# Fitting a minibinder to a cyclophilin-like domain

The surface our binder covers is made of strands, loops and a short helical stretch, where aromatic side chains, prolines and leucines lie among arginines and glutamates. It belongs to a cyclophilin-like domain-containing protein from the Terrabacteria group. All structures and outcomes here are model predictions, and experiments might show something different.

Target sequence: MNNAKVKVTVNGSTVLSAQWEDNATAKALLKKMPFTIKMSNLYGREMCHRFGGGSLPVKASQNKDYAVGDISYWPPLGSLVILYGQNGEVFEQVSIGHIEDDIRFFSGMPEATILFETVKES

Starting binder, 86 residues: MSAAERALEAVLAAMRSGAERSRVEFDVEVGGKRLHVRVTKKGKRVFLSFPDSGHEFNMVATFRAYASTREEELEVVDAILKYVAQ

Predicted starting complex, target first:
Amino acid sequence: MNNAKVKVTVNGSTVLSAQWEDNATAKALLKKMPFTIKMSNLYGREMCHRFGGGSLPVKASQNKDYAVGDISYWPPLGSLVILYGQNGEVFEQVSIGHIEDDIRFFSGMPEATILFETVKES
Amino acid sequence: MSAAERALEAVLAAMRSGAERSRVEFDVEVGGKRLHVRVTKKGKRVFLSFPDSGHEFNMVATFRAYASTREEELEVVDAILKYVAQ
Repeated sequence: MNNAKVKVTVNGSTVLSAQWEDNATAKALLKKMPFTIKMSNLYGREMCHRFGGGSLPVKASQNKDYAVGDISYWPPLGSLVILYGQNGEVFEQVSIGHIEDDIRFFSGMPEATILFETVKES
Repeated sequence: MSAAERALEAVLAAMRSGAERSRVEFDVEVGGKRLHVRVTKKGKRVFLSFPDSGHEFNMVATFRAYASTREEELEVVDAILKYVAQ
């Protein structure tokens, strides 16, 4: 297995599995694990946490569609985003990972405390 | 008028426009660097782009994701300009 596996725990109870990308930004986040952040529900489609612009290394970003389950990073504000709802828009992002589980339950949460941690098993 | 205020005004003007297509270009200074800015309307979509670097931001989608007030719109545009200028 070439990609790291990450455990994502929502509010201390719901456990999700994510595949992690192998780029500079994704690696920097992996090095910080385990970490816990508060994420806010924005616009009925994403959970978002802003680390601040310049907070993580970025080699390249791309304008692309996103899929439900994607974890992405938006460099101008240093935003880590979990995308639980599709809106059909294309915007510049860095691919971080993808959650394999159904995450549409996020739609009912104004905010969530989310723990990210590495998993040694694949 | 700051670079961010100039760029935001151009984006908002494009959003308010009744035209199906438009394009406005200008230079701004960000941290001592000159930045060539393009604002393009294509139907309901408005793009803030930077021909020299190739960066392009769908501003309708970006504001929908990250801004709910005019102050937040300005912060988002400022962040974009600083990111592109570095």

The binder meets this surface mainly through its fourth strand and its second and third helices. Each candidate is made from, and compared with, the parent sequence, meaning the best design so far.

## Candidate 1

Q: What happens with A61L and R64K in the binder's second helix?

A: Predicted affinity rises, and both substitutions enter the parent sequence. Leucine, like alanine, rests against target E89. Binder R64 forms a salt bridge with that glutamate but lies near the positive target R45; lysine instead leans on target Y43. Less repulsion or more buried surface could explain the gain. Binder Y66 and Y83 also gain hydrogen bonds to target S79 and S61, respectively, while Y66 loses a backbone bond to target R50.

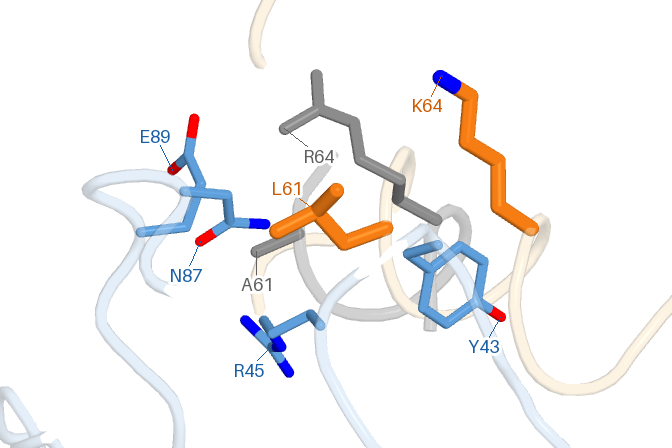
A61L and R64K, with old side chains gray, new ones orange, and target Y43, R45, N87 and E89 blue. The close-ups each come from a single predicted structure, whose polar contacts are dashed; the text follows the consensus of the predictions, so the two can differ.

## Candidate 2

Q: How about H55R in the fourth strand with I80E in the third helix?

A: This candidate is far less likely to bind, by the model, and cannot be placed reliably. In the parent sequence, H55 hydrogen-bonds to target E92 and I80 lies against target W74 and P76. A charge on those rings is probably costly, though the arginine may share the blame.

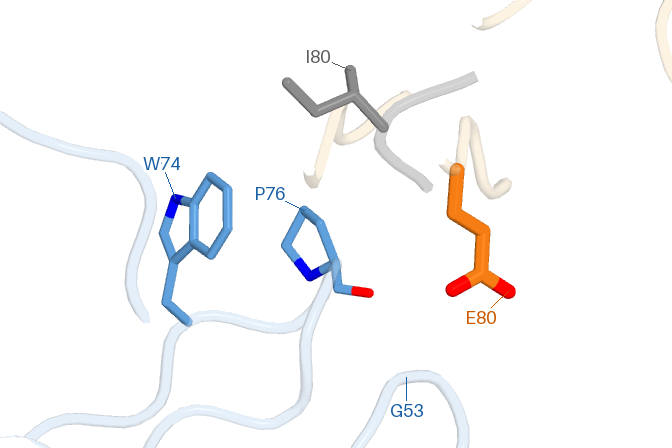
I80E laid onto the parent's pose, beside target G53, W74 and P76.

## Candidate 3

Q: Suppose the binder takes R45V, E56D and F57V in its strands, plus K64V in the second helix?

A: Predicted affinity falls sharply, leaving no dependable binding arrangement. In the parent, binder R45 pairs with target E89, E56 grazes target N63 and E92, F57 covers target W74, P76 and E92, and K64 touches target Y43. Shortening all four plausibly removes too much contact.

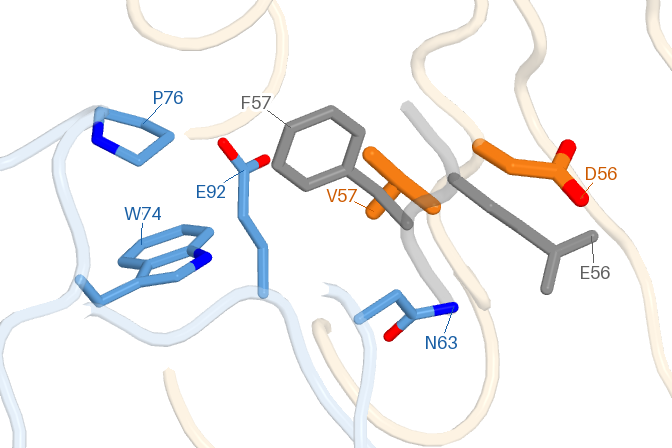
F57V and E56D with target N63, W74, P76 and E92.

## Candidate 4

Q: What do R45K in the binder's third strand and A79G in its third helix do?

A: The pair is predicted to be very harmful. Lysine preserves the salt bridge to target E89, whereas glycine retains little of alanine's contact with target P76. Glycine also tends to destabilize helices, making it the likelier cause.

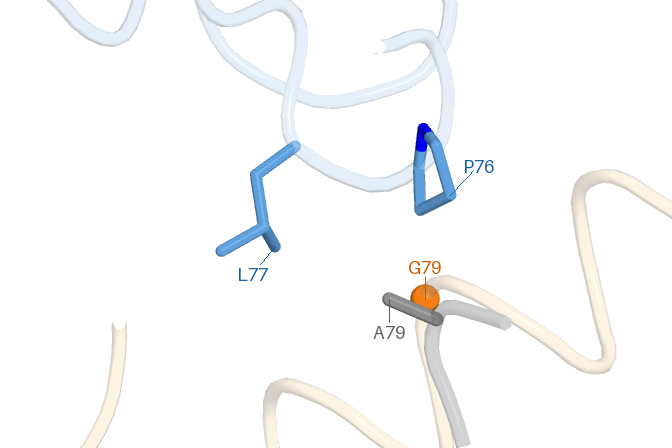
A79G beside target P76 and L77.

## Candidate 5

Q: What if L61A restores the starting alanine, alongside E5Q, E29D and E73A?

A: The set is computed to be strongly unfavorable. Binder positions 5, 29 and 73 have no lasting target contact before or after, which points toward position 61. Alanine still reaches target E89, but the hydrogen bonds to target S79 and S61 disappear, while binder N58 gains one to the backbone of target V90. Leucine may help seat the whole binder.

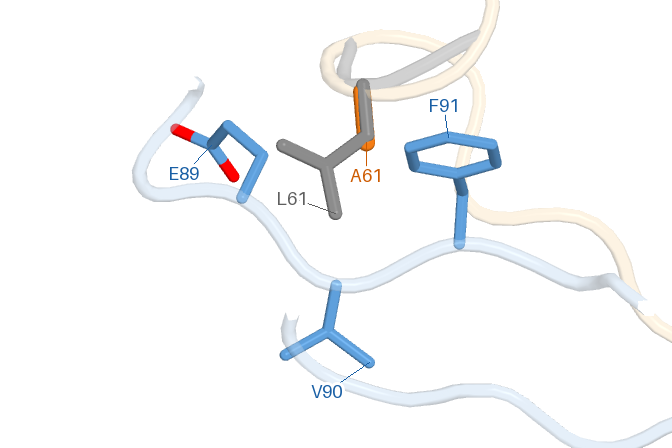
L61A with target E89, V90 and F91, the old binder laid onto the new pose.

## Candidate 6

Q: Where do E9A in the first helix and A65L in the second take us?

A: To a design more likely to bind, by the model, so both are kept. Binder position 9 stays out of the interface. A65 makes a backbone hydrogen bond to target R50, whereas leucine settles against target Y43 and E46. That added side-chain contact probably accounts for the gain.

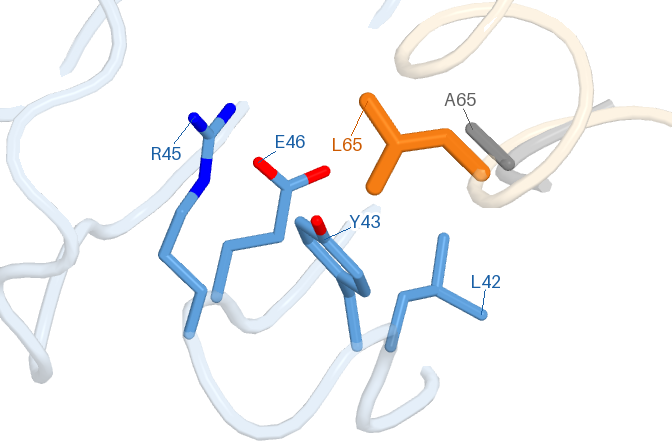
A65L among target L42, Y43, R45 and E46.

## Candidate 7

Q: How do the second-helix neighbors L61A and T62V fare together?

A: There is a large fall in predicted affinity. Valine touches target W74 just as threonine does, but alanine loses leucine's reach to target Y43. Binder L65 also leaves that tyrosine, and contacts with target E92 and R50 are lost. A new salt bridge from binder K64 to target E89, and contact between binder A79 and target L77, evidently cannot compensate.

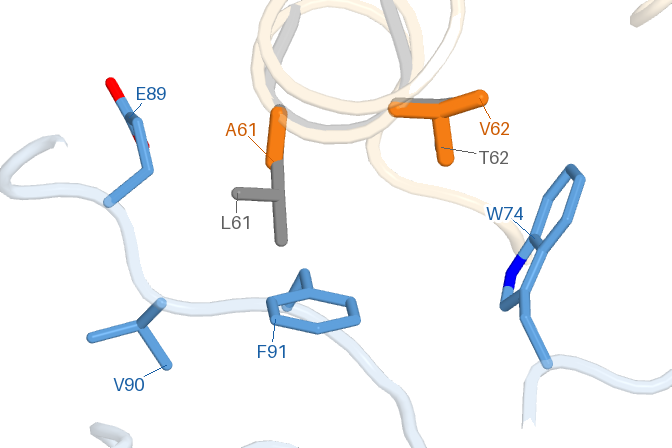
L61A and T62V near target W74, E89, V90 and F91, the old binder laid onto the new pose.

## Candidate 8

Q: And T62V with S22A, in the first strand?

A: This pair is predicted to be helpful and joins the parent sequence. Neither residue at binder position 22 holds a target contact. Valine replaces threonine's hydroxyl with a methyl, which may better suit target W74, and binder V76 now meets target W74 and L77. The comparison implicates L61A in the previous candidate's loss.

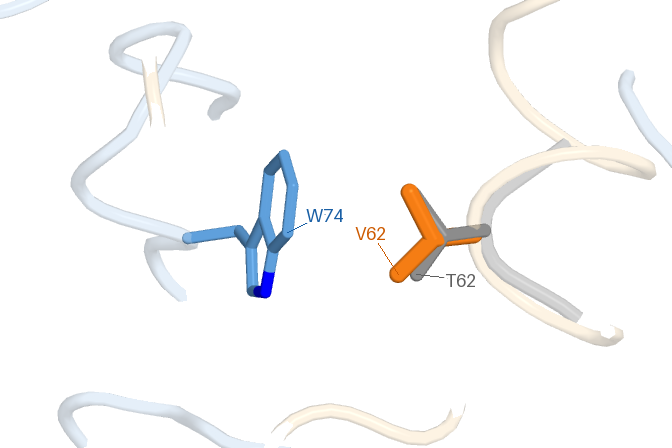
T62V beside target W74.

## Candidate 9

Q: What would you expect from L65F and Y66E in the second helix?

A: Predicted affinity drops steeply. Phenylalanine gives up leucine's contacts with target L42 and E46 for target R45 and F91, plus a backbone bond to target R50. Glutamate forms a salt bridge with that same R50 and still touches target W74 and L77, but loses tyrosine's hydrogen bond to target S79. A charge pair may be poor compensation for an aromatic ring here.

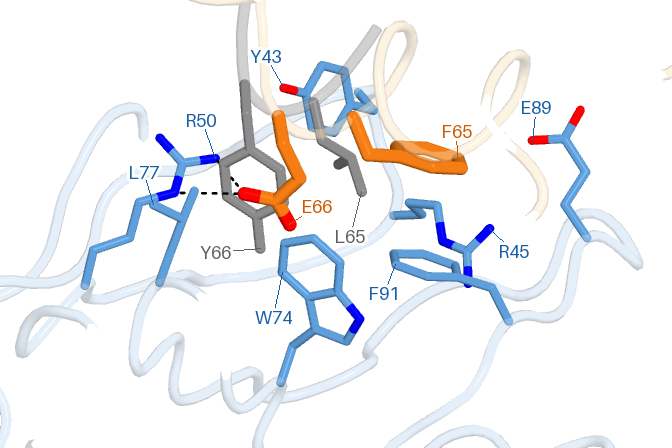
Y66E and L65F with target Y43, R45, R50, W74, L77 and F91.

## Candidate 10

Q: What follows from F57R in the fourth strand and Y83H in the third helix?

A: Binding becomes much less likely, by the model, which finds no convincing placement. The parent's F57 covers target W74 and P76, while its Y83 lies on target P75 and P76 and hydrogen-bonds to target S61. Charged arginine and the shorter histidine presumably match these rings poorly.

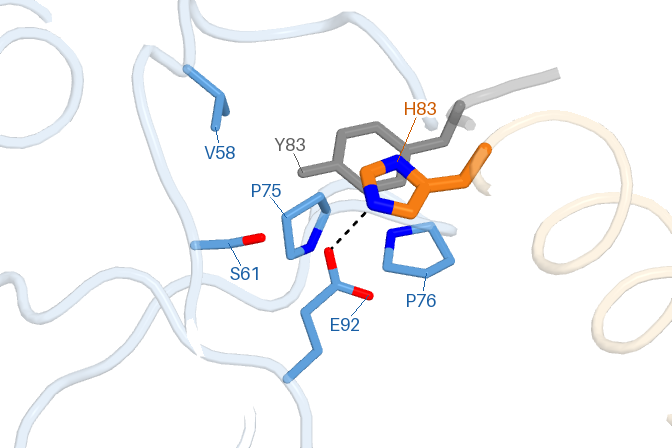
Y83H with target V58, S61, P75, P76 and E92.

## Candidate 11

Q: How does the binder respond to E56S, F57K, L61N and A79W?

A: The combination is computed to be highly unfavorable, and its position on the target is uncertain. Polar side chains replace binder F57 over target W74 and binder L61 against target Y43. Tryptophan may crowd target P76, where alanine fits. Serine could in principle retain binder E56's backbone bond to target N63, but the effects cannot be separated.

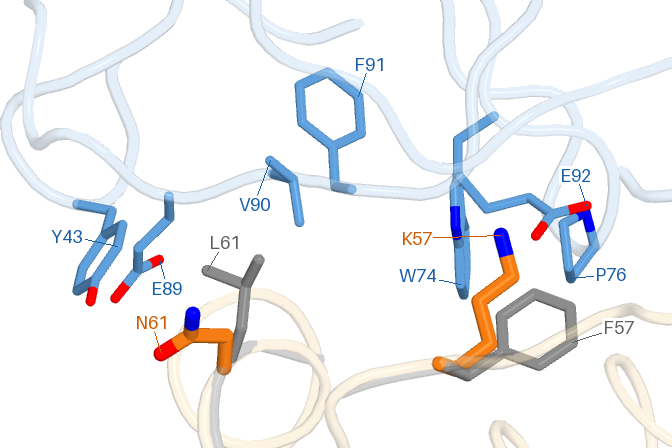
F57K and L61N laid onto the parent's pose, near target Y43, W74, P76, E89 and E92.

## Candidate 12

Q: What about E56P in the fourth strand and V76A in the third helix?

A: They are predicted to be severely harmful, with no trustworthy complex emerging. Proline lacks an amide hydrogen and distorts strands, so it may break the backbone bond to target N63. Alanine also offers less surface than valine to target W74 and L77.

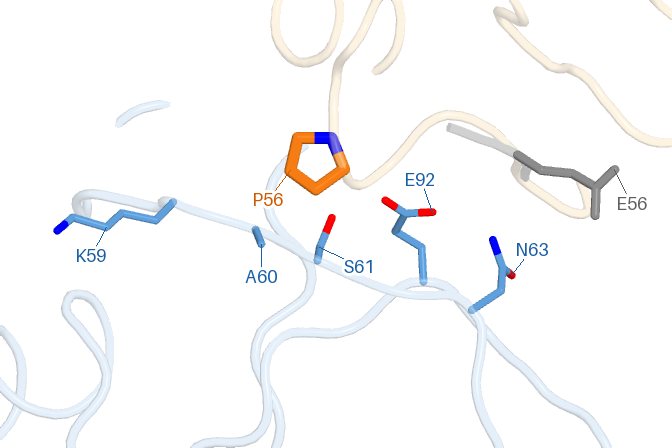
E56P laid onto the parent's pose, near target S61, N63 and E92.

## Candidate 13

Q: Take E20D in a loop, F57Y in the fourth strand, and E73A and A79E in the third helix. What results?

A: The set is computed to be favorable, and all four carry forward. Tyrosine keeps phenylalanine's contacts with target W74, P76 and E92 and adds a hydrogen bond to that glutamate, a plausible source of the gain. Binder position 79 shifts from target P76 to L77, while positions 20 and 73 make no persistent contact.

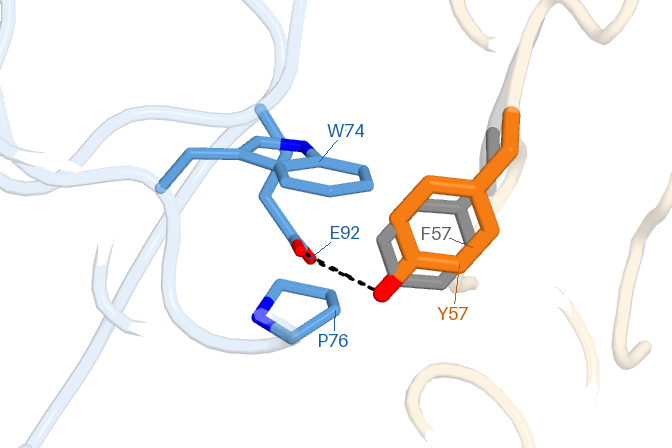
F57Y with target W74, P76 and E92.

## Candidate 14

Q: Which way do Y57V in the fourth strand and L61R in the second helix move things?

A: Predicted affinity falls a long way, and the bound arrangement is unresolved. Valine offers neither tyrosine's ring nor its bond to target E92. Arginine replaces a leucine touching target Y43, R45 and E89, and might be repelled by that R45.

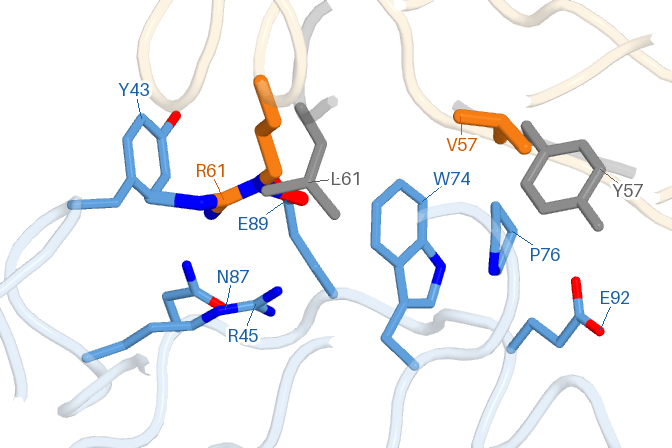
L61R and Y57V with target Y43, R45, W74, P76, E89 and E92.

## Candidate 15

Q: What if Y57F restores phenylalanine while L65I changes the branching in the second helix?

A: The candidate is less likely to bind, by the model. Phenylalanine retains the ring contacts but loses the hydrogen bond to target E92. Isoleucine keeps target L42 and Y43 but no longer reaches E46. Either loss could matter.

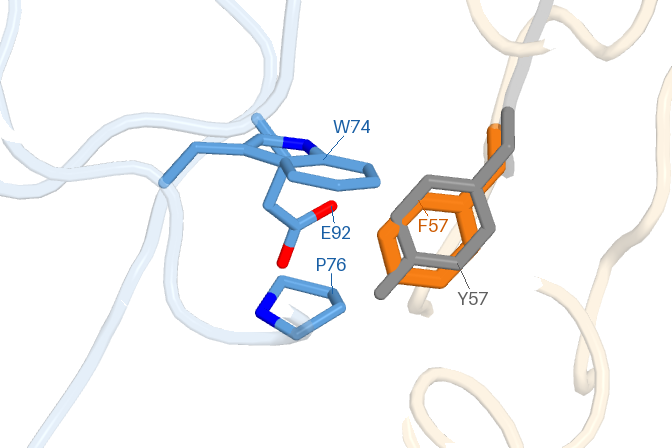
Y57F with target W74, P76 and E92.

## Candidate 16

Q: How do K64I, L65F and Y66F in the second helix fare with E79K in the third?

A: Together they are predicted to be very harmful, and the model cannot settle on a placement. Y66F removes the hydroxyl that bonds to target S79. The neighboring substitutions reshape the face meeting target Y43, and E79K reverses a charge beside target L77. No single cause can be assigned.

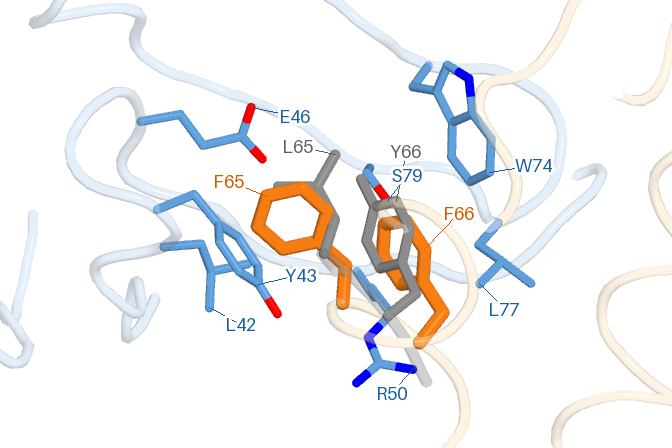
Y66F and L65F with target L42, Y43, E46, R50, W74, L77 and S79.

## What this target wants

The best design is candidate 13, which is far more likely to bind than the start, by the model. It carries E9A, E20D, S22A, F57Y, A61L, T62V, R64K, A65L, E73A and A79E.

Final sequence: MSAAERALAAVLAAMRSGADRARVEFDVEVGGKRLHVRVTKKGKRVFLSFPDSGHEYNMVLVFKLYASTREEALEVVDEILKYVAQ

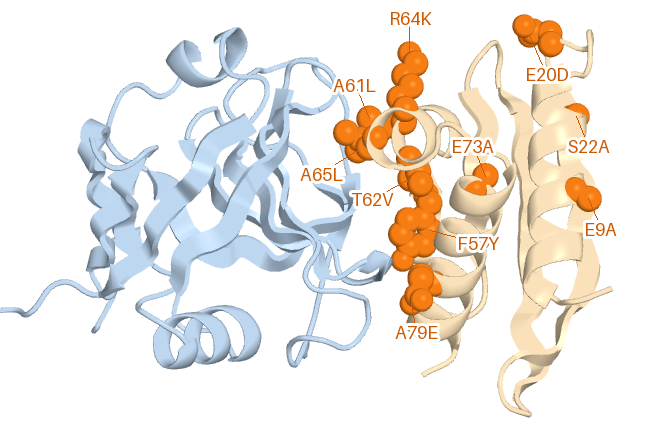
The final complex, with the target pale blue, the binder pale orange, and side chains that differ from the start as orange spheres.

The predictions favor nonpolar cover over target W74, P75, P76 and L77, supplied by binder V62, V76, I80 and three tyrosines. Those tyrosines, Y57, Y66 and Y83, combine ring contact with hydrogen bonds to target E92, S79 and S61, respectively. Around target Y43, the predictions favor leucines at binder positions 61 and 65, accompanied by K64. Polar links complete the modelled interface: binder H55 to target E92, the backbone of binder E56 to target N63, and binder E75 to target R50.

The predictions disfavor candidates that remove the ring at binder position 57, shrink L61, put phenylalanine at 65, charge positions 66 or 80, or introduce proline at 56 or glycine at 79. Because every candidate combines substitutions, these preferences remain inferences, best supported where they recur: an aromatic ring at 57 and leucine at 61.